Biochemist: The target is a nucleotidyltransferase domain-containing protein: MYSSHMSRESVDAETEKVLNEFKRRVARIYGPRLKEVILYGSYARGEATEGSDIDLLIVLEGEVVPGREIDRIIDVVTEVNLRYGVLLSVYPISEREYKEINSPLLKAVRREGVRV

The starting antibody Fv, numbered sequentially along each chain, is: VH: EVQLVESGGGLVQPGGSLRLSCAASGFTNTVELYHWVRQAPGKGLEWVASILVRLGTISYADSVKGRFTISADTSKNTAYLQMNSLRAEDTAVYYCARIELKVRGGQLSLSLPLEYWGQGTLVTVSS VL: DIQMTQSPSSLSASVGDRVTITCRASQSIRNLLAWYQQKPGKAPKLLIYSGNNLQSGVPSRFSGSRSGTDFTLTISSLQPEDFATYYCQQNSNYTFTFGQGTKVEIK

A model of the two together, with the target as the first chain:
């Protein structure tokens, strides 16, 4: 509960609007293939400043080819950035990789990440 | 090699119309966010219009709303600026600009500055 | 529209001088500010994005900083190729407003 509770209370209303719109738009693109959207980094820790990227992991069923996934989401990311004046940083990953890889990044995401 | 090439500028009388084109080539990503930026002789840069092509998101500067229309044709990698009801104060070099995305290690991190610019095309509105 | 007030409109400096150019936004734009250099007869060139990030290939003598709605471009030691006009630009809320420019001239 620590990460979830802190993220909800430390995330201002404008940031929450960004996250909700992003998730809605990405869910439209992927349907059931979208397994999770996870906030990590400084926003998840409650340490973000103006100019911090909003770090997001999108967990997808099946094989992930980063170039293809980026092509699918790029216009949504661009429009959300323009609309809200934010900097989204989005990392698409397969459900298999998310569960099996023990990189420093993914360990931090599992420890500190907040479901969107 | 990344290129933006503007065309369609020229001399036109007040009240007239021109259509500018911006042909894009060499871009490796699929983001089509085009901007038109103009510069009157001896003056600064003025943003005119933008289009995010695949979502159809368009914005205009107040100075051109109702007179100018931005559009694009993805099959030709080309953006357009239709300029109607031209005035002397529309005289300027018109630049096309576009971003290109950088991807690092499978992560998308998007910055929206105008990284790529064309050479500009001169529009002269003179009675 | 968000207004960008850029100062000074011009300045004279010598090679080796430290040069500072300021832009103030009429409302909060977070860090969504870029700096461009333009030489006569040429298209603008991106120098700084997101307030303080140096574009690839731009010399490290260029830097950007922010305090609230005030943004600063600094050239730590002016070089002969730096005599040009500099523009700030905000890129927030579907608008892309430029400052009026600062001409940096040789003294």
């Amino acid at each position: 509960m620590y990460s979830s509770h802190m993220s909800r209370e430390s995330v201002d209303a404008e940031t929450e609007k960004v996250l909700n719109e992003f998730k809605r738009r990405v869910a439209r693109i992927y349907g059931p293939r979208l397994k999770e959207v996870i906030l990590y980094g400084s926003y998840a820790r409650g340490e973000a400043t103006e100019g911090s990227d909003i770090d997001l992991l999108i967990v997808l069923e099946g094989e992930v080819v980063p170039g293809r996934e980026i092509d699918r989401i790029i216009d949504v990311v661009t429009e959300v950035n323009l609309r809200y004046g934010v900097l989204l940083s989005v990392y698409p990953i397969s459900e298999r990789e998310y569960k099996e890889i023990n990189s420093p990044l993914l360990k931090a995401v599992r420890r500190e990440g907040v479901r969107v | 090699e990344v290129q933006l090439v503007e065309s369609g500028g020229g001399l036109v009388q007040p009240g007239g119309s021109l259509r500018l084109s911006c042909a894009a080539s060499g871009f490796t990503n699929t983001v089509e966010l085009y901007h038109w930026v103009r510069q009157a002789p001896g003056k600064g840069l003025e943003w005119v219009a933008s289009i995010l092509v695949r979502l159809g998101t368009i914005s205009y500067a107040d100075s051109v709303k109702g007179r100018f229309t931005i559009s694009a044709d993805t099959s030709k990698n080309t953006a357009y600026l239709q300029m109607n009801s031209l005035r002397a104060e529309d005289t300027a070099v018109y630049y096309c600009a576009r971003i290109e995305l950088k991807v690092r290690g499978g992560q998308l991190s998007l910055s929206l500055p105008l990284e790529y610019w064309g050479q500009g095309t001169l529009v002269t509105v003179s009675s | 529209d968000i207004q960008m007030t850029q100062s000074p409109s011009s300045l004279s400096a010598s090679v080796g001088d430290r040069v500072t150019i300021t832009c103030r936004a009429s409302q909060s734009i977070r860090n969504l500010l870029a700096w461009y250099q333009q030489k006569p007869g040429k298209a603008p060139k991106l120098l700084i994005y997101s307030g303080n990030n140096l574009q690839s290939g731009v010399p490290s003598r260029f830097s950007g900083s922010r305090s609230g709605t005030d943004f600063t471009l600094t050239i730590s030691s002016l070089q002969p190729e730096d005599f040009a006009t500099y523009y700030c630009q905000q890129n927030s809320n579907y608008t892309f407003t430029f400052g009026q420019g600062t001409k940096v001239e040789i003294k």

Structural biologist: Nothing here is measured; all structures and binding effects are computed.

Biochemist: Would I regret ordering VH Leu52→Gln + Arg54→Asn?

Structural biologist: Probably; predicted binding gets worse. In CDR-H2, Leu52 lies against target Thr78 and Glu79, while Arg54 salt-bridges target Asp75. Removing that charge may hurt, but this candidate has no reliable placement to inspect.

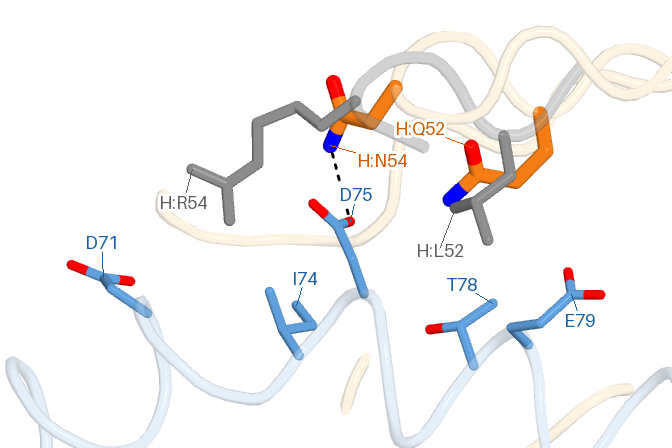
VH Leu52→Gln + Arg54→Asn near target Asp75 and Glu79, with old side chains gray, new ones orange and target residues blue. In every panel, a dashed line is a polar contact in that particular model; some don't hold up in repeat predictions, and the text doesn't count them.

Biochemist: Which way does binding move with VH Leu55→Met + Leu108→Ile?

Structural biologist: Neither way, by prediction, so the baseline stays. Met55 keeps leucine's contacts with target Asp75 and Glu79. In CDR-H3, Ile108 trades target Ile74 and Val77 for Ile73 and Pro92, retaining a backbone hydrogen bond to Val90. Similar hydrophobic side chains seem tolerated.

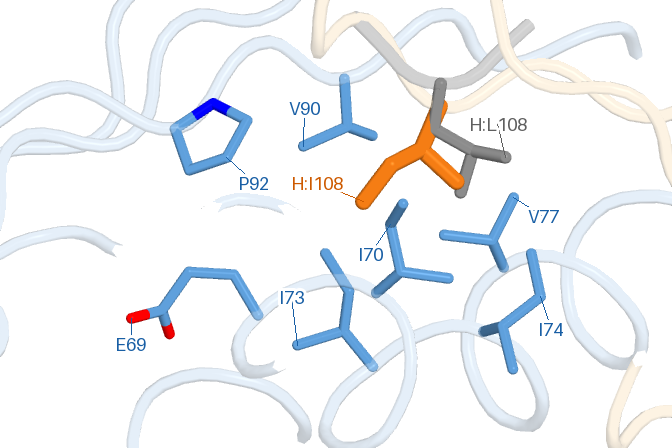
VH Leu108→Ile among target Ile70, Ile73 and Pro92.

Biochemist: How would VH Leu55→Tyr + VL Asn31→Ser fare?

Structural biologist: Likely worse than the baseline. Leu55 rests on target Asp75 and Glu79, and Asn31 on target Gly51. Tyrosine might crowd its site, but the new arrangement is too uncertain to blame either substitution.

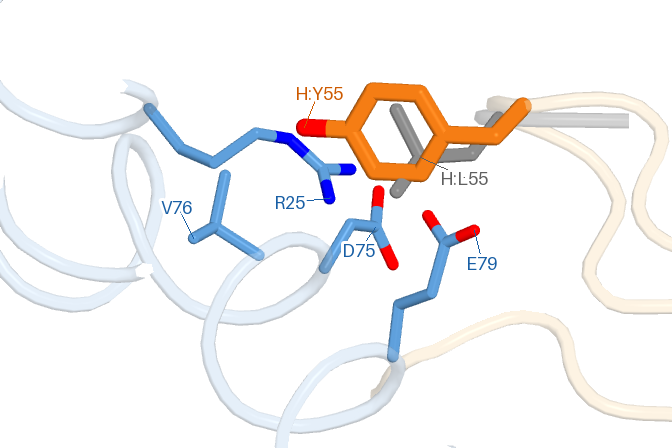
VH Leu55→Tyr near target Asp75 and Glu79.

Biochemist: Is VL Ser28→Asp an order I'd regret?

Structural biologist: Probably; modelled binding weakens. Ser28, in CDR-L1, grazes target Glu50. Aspartate could repel that carboxylate, though no dependable pose emerges to check.

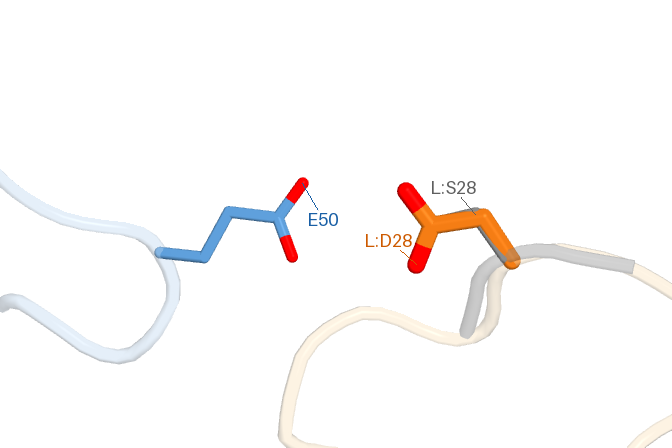
VL Ser28→Asp, overlaid on the earlier pose, near target Glu50.

Biochemist: What's the direction for VH Val53→Ala + Leu110→Gln?

Structural biologist: Upward: predicted binding improves, and both enter the baseline. Position 53 makes no lasting contact either way. Leu110 leans on target Val77 and Thr78; glutamine gives up Val77 but hydrogen-bonds to Thr78 and Asn81. An amide plausibly suits these polar neighbours, although it isn't tested alone.

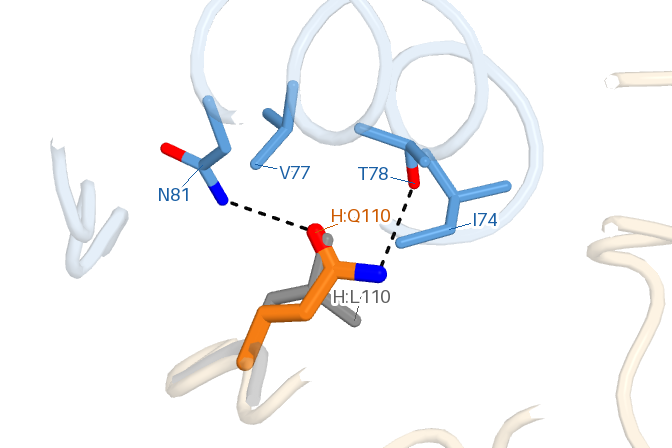
VH Leu110→Gln beside target Thr78 and Asn81.

Biochemist: How would VH Thr30→Ser compare with that baseline?

Structural biologist: Likely on par, so threonine stays. This CDR-H1 residue loses its packing against target Asp71 but keeps the hydrogen bond, suggesting the hydroxyl matters more than the methyl.

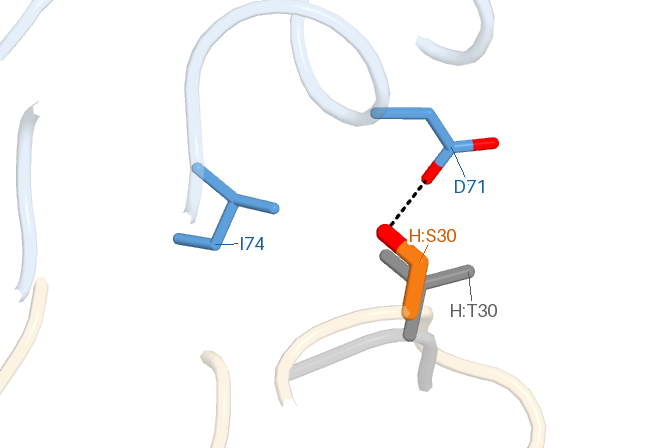
VH Thr30→Ser beside target Asp71.

Biochemist: Would I regret VL Ser92→Gly + Asn93→Gly?

Structural biologist: No, computed binding improves, and both carry forward. The contacts don't explain it: these CDR-L3 glycines only brush the target around Leu82 and Gly85, and backbone hydrogen bonds from VL Asn93 and Tyr94 to Leu82 disappear. Perhaps glycine permits a less strained loop.

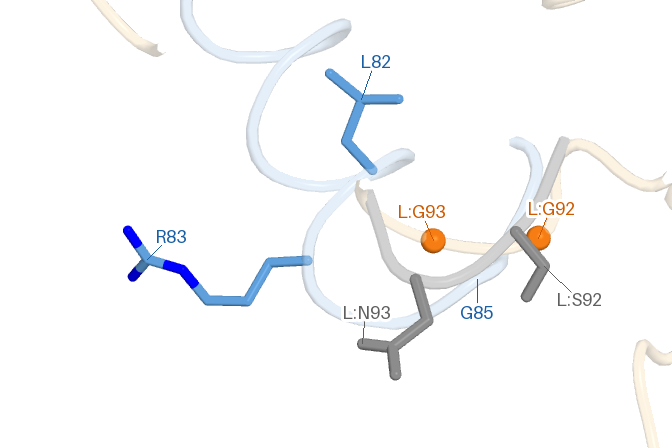
VL Ser92→Gly + Asn93→Gly near target Leu82 and Gly85.

Biochemist: And the direction with VL Gly93→Ser?

Structural biologist: Sharply downward in the prediction. Glycine skims target Leu82 and Gly85, serine only Leu82, and VL Tyr94 loses its packing on target Arg83. Even a small side chain may disturb this loop.

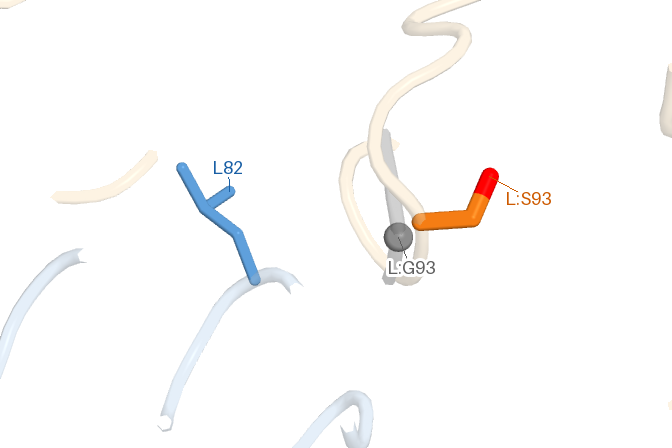
VL Gly93→Ser beside target Leu82.

Biochemist: How would VH Gly106→Ile + VL Leu32→Thr do?

Structural biologist: Likely worse than the baseline. Isoleucine gains no firm contact at 106. Leu32 covers target Gly85, Val86 and Leu87, whereas threonine reaches only Gly85, so lost hydrophobic packing may contribute.

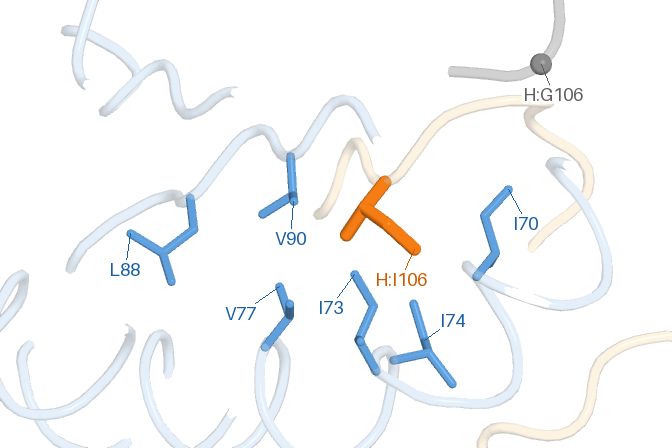
VH Gly106→Ile near target Ile70 and Val90, with the old binder overlaid on the new pose.

Biochemist: Any regret in ordering VH Val31→Tyr + Leu101→Thr?

Structural biologist: Probably; predicted binding is far worse. Both positions still touch target Ile74, and Tyr31 even adds a hydrogen bond to Thr78. However, VH Leu52 loses target Glu79, and VL Arg30 loses Glu50 and Gly85. Extra bulk at 31 or polarity beside Ile74 could be responsible.

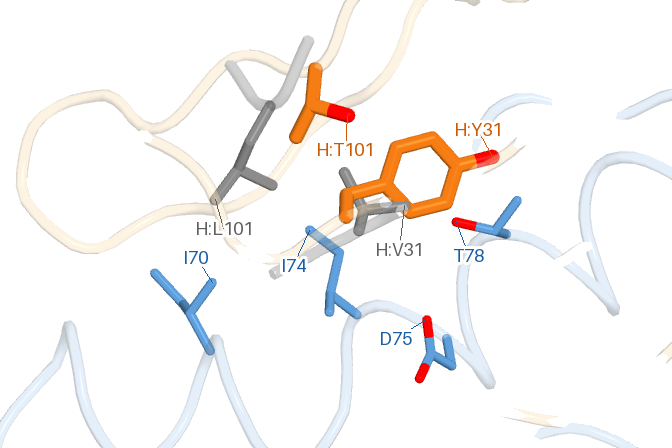
VH Val31→Tyr + Leu101→Thr around target Ile74 and Thr78.

Biochemist: Which direction for VH Arg54→Ser + Val103→Ile + Leu108→Phe + Ser111→Ala?

Structural biologist: Steeply downward, as modelled. Ser54 hydrogen-bonds to target Asp75 but forfeits the salt bridge and the bond to Asp71's backbone. Ile103 loosens its hold on target Ile70, and position 111 remains peripheral. Phe108 touches more hydrophobic residues than leucine, apparently without compensating.

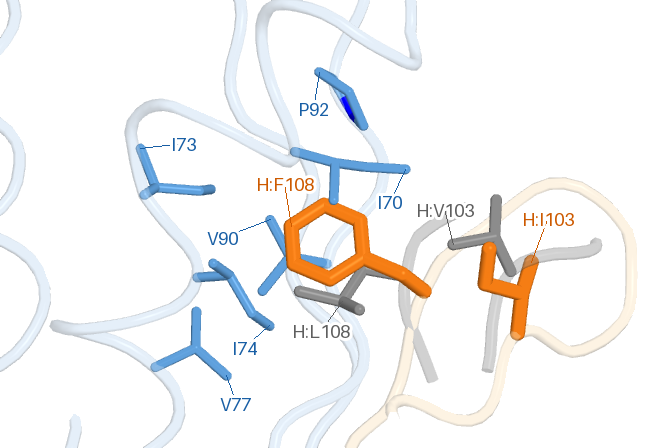
VH Val103→Ile + Leu108→Phe near target Ile70, Ile73 and Val90.

Biochemist: How would the binder fare carrying VH Thr30→Tyr?

Structural biologist: Likely far worse. Tyrosine still lies against target Asp71 but loses the hydrogen bond. Since serine is tolerated, I infer the hydroxyl must sit close to the backbone.

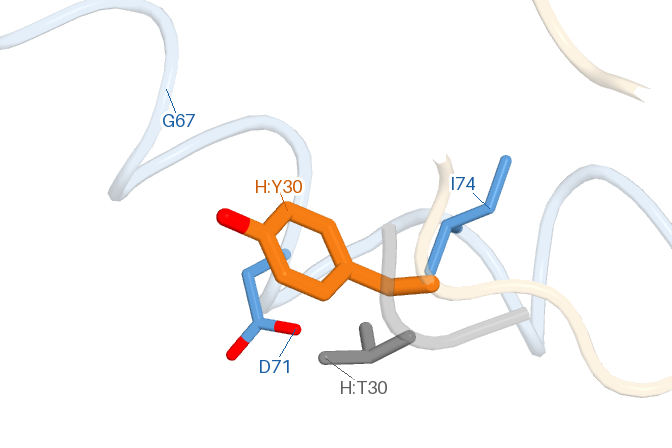
VH Thr30→Tyr near target Asp71 and Ile74.

Biochemist: Would I regret VH Val31→Leu + Gln107→Arg + Pro113→Ala + VL Phe96→Trp?

Structural biologist: No, expected binding improves, and all four join the baseline. Leu31 keeps target Ile74 and Thr78, and Trp96 keeps Leu82. Arg107 retains target Ser89 and Tyr91 but drops the bond to Tyr40; position 113 stays off the interface. VH Ser109 and Leu112 gain packing on target Ser89 and Leu87, respectively. CDR-H3 may settle better, but no single substitution can take the credit.

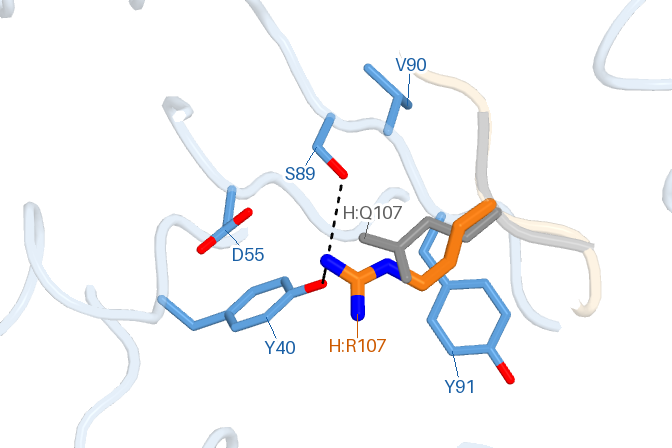
VH Gln107→Arg near target Tyr40, Ser89 and Tyr91.

Biochemist: Where does VH Leu101→Val take binding?

Structural biologist: Upward, by prediction, and valine is kept. It preserves the contact with target Ile74, which VH Asn29 now also reaches. The shorter side chain may let CDR-H1 approach while staying hydrophobic.

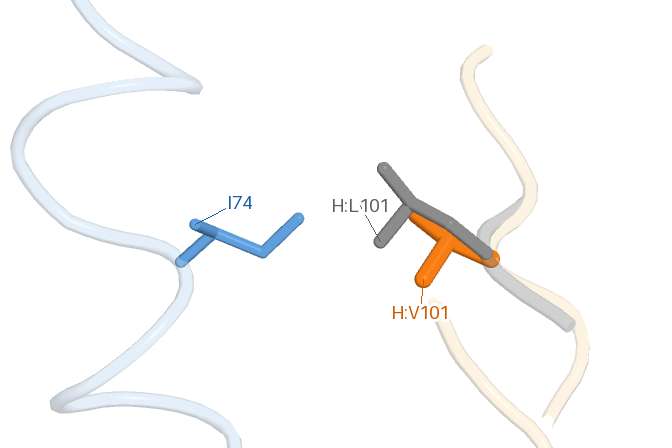
VH Leu101→Val beside target Ile74.

Biochemist: How would VH Thr30→Val + Leu33→Phe + Gly105→Leu + Leu108→Tyr compare?

Structural biologist: Likely far worse than the baseline. Val30 lacks the hydroxyl that bonds target Asp71, and Tyr108 leaves target Ile73, Ile74 and Val77 for Pro66 and Pro92. Phe33 gains packing on target Thr78 and Leu82, while Leu105 finds no stable partner. The losses at 30 and 108 are plausible causes.

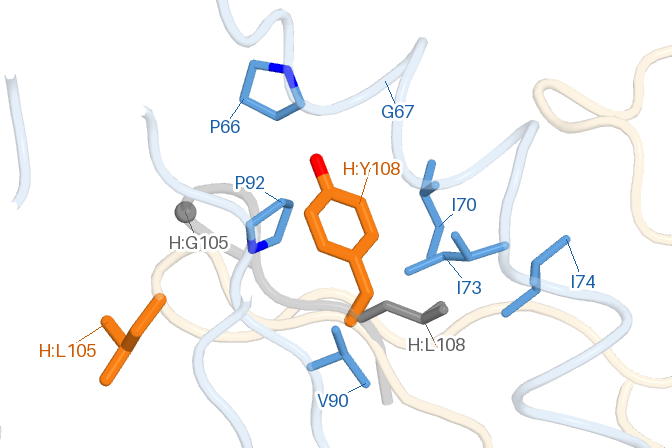
VH Gly105→Leu + Leu108→Tyr near target Pro66, Ile70 and Pro92.

Biochemist: Would I regret ordering VH Thr30→Arg + Val101→Leu + Arg107→Trp + Leu108→Trp?

Structural biologist: Probably; computed binding falls steeply. Arg30 loses the hydrogen bond to target Asp71 without forming a salt bridge, and Leu101 reverses a favorable change. Trp107 rests on target Tyr91, which arginine now only grazes, and Trp108 adds packing on Val90. Yet VH Asn29, Val103 and Leu112 each lose a contact, suggesting the bulk displaces neighbours.

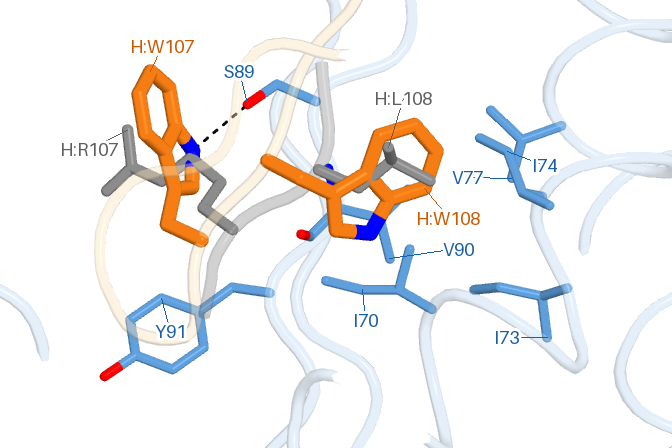
VH Arg107→Trp + Leu108→Trp near target Ile70, Val90 and Tyr91.

Biochemist: What direction for VH Leu33→Gly + VL Arg30→Ser + Gly92→His + Gly93→Leu?

Structural biologist: Far downward in the prediction. Ser30 loses arginine's hydrogen bonds to target Tyr43 and Gly85's backbone. Leu93 loses the backbone bond to target Leu82 that glycine makes in the current baseline, and His92 adds only glancing contacts. Gly33 sheds a faint touch on target Thr78, while VH Leu31 loses Ile74 and Thr78. These effects can't be separated.

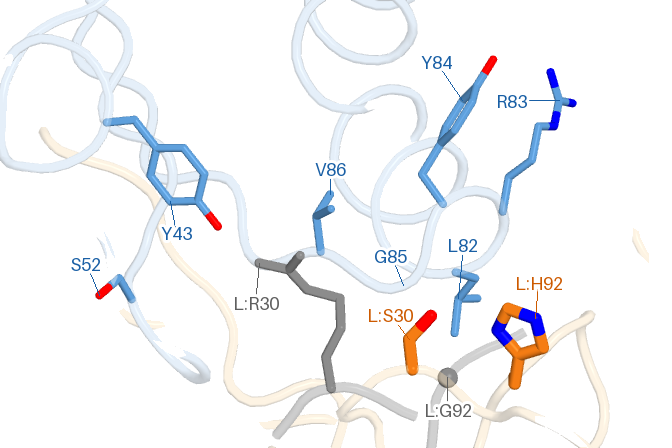
VL Arg30→Ser + Gly92→His near target Tyr43, Leu82 and Gly85.

Biochemist: Which design comes out best overall?

Structural biologist: The one with VH Val31→Leu + Val53→Ala + Leu101→Val + Gln107→Arg + Leu110→Gln + Pro113→Ala and VL Ser92→Gly + Asn93→Gly + Phe96→Trp. It is predicted to bind far better than the start, with a confidently modelled interface.

Its sequence is: VH: EVQLVESGGGLVQPGGSLRLSCAASGFTNTLELYHWVRQAPGKGLEWVASILARLGTISYADSVKGRFTISADTSKNTAYLQMNSLRAEDTAVYYCARIEVKVRGGRLSQSLALEYWGQGTLVTVSS VL: DIQMTQSPSSLSASVGDRVTITCRASQSIRNLLAWYQQKPGKAPKLLIYSGNNLQSGVPSRFSGSRSGTDFTLTISSLQPEDFATYYCQQNGGYTWTFGQGTKVEIK

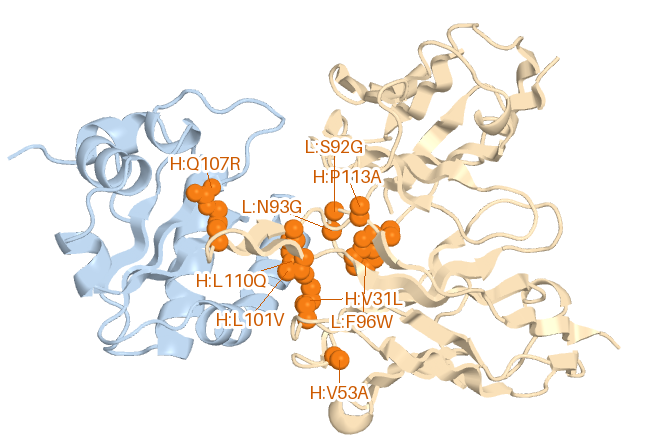
The final complex, target pale blue and binder pale orange, with side chains that differ from the start as orange spheres.

Biochemist: So what does this target want?

Structural biologist: The predictions favor modest aliphatic side chains against the helical patch of target Ile70, Ile73, Ile74 and Val77: VH Leu31, Val101, Val103 and Leu108, the last also pairing backbones with target Val90. Around target Leu82 and Leu87, hydrophobic cover comes from VH Leu112 and VL Leu32, Tyr94 and Trp96.

The polar partners are a short hydroxyl at VH 30 for target Asp71, VH Arg54 for Asp75, VH Thr57 for Glu79, and VH Gln110 for Thr78 and Asn81. VL Arg30 serves target Tyr43 and Gly85, and VL Arg66 pairs with Glu50. Glycine is favored at VL 93, alongside Gly92.

The predictions disfavor tyrosine at VH 30, serine at VL 93 and, less certainly, aspartate at VL 28. Aromatics at VH 108 and replacements for VH Arg54 also look best avoided, although they appear only in combination with other substitutions.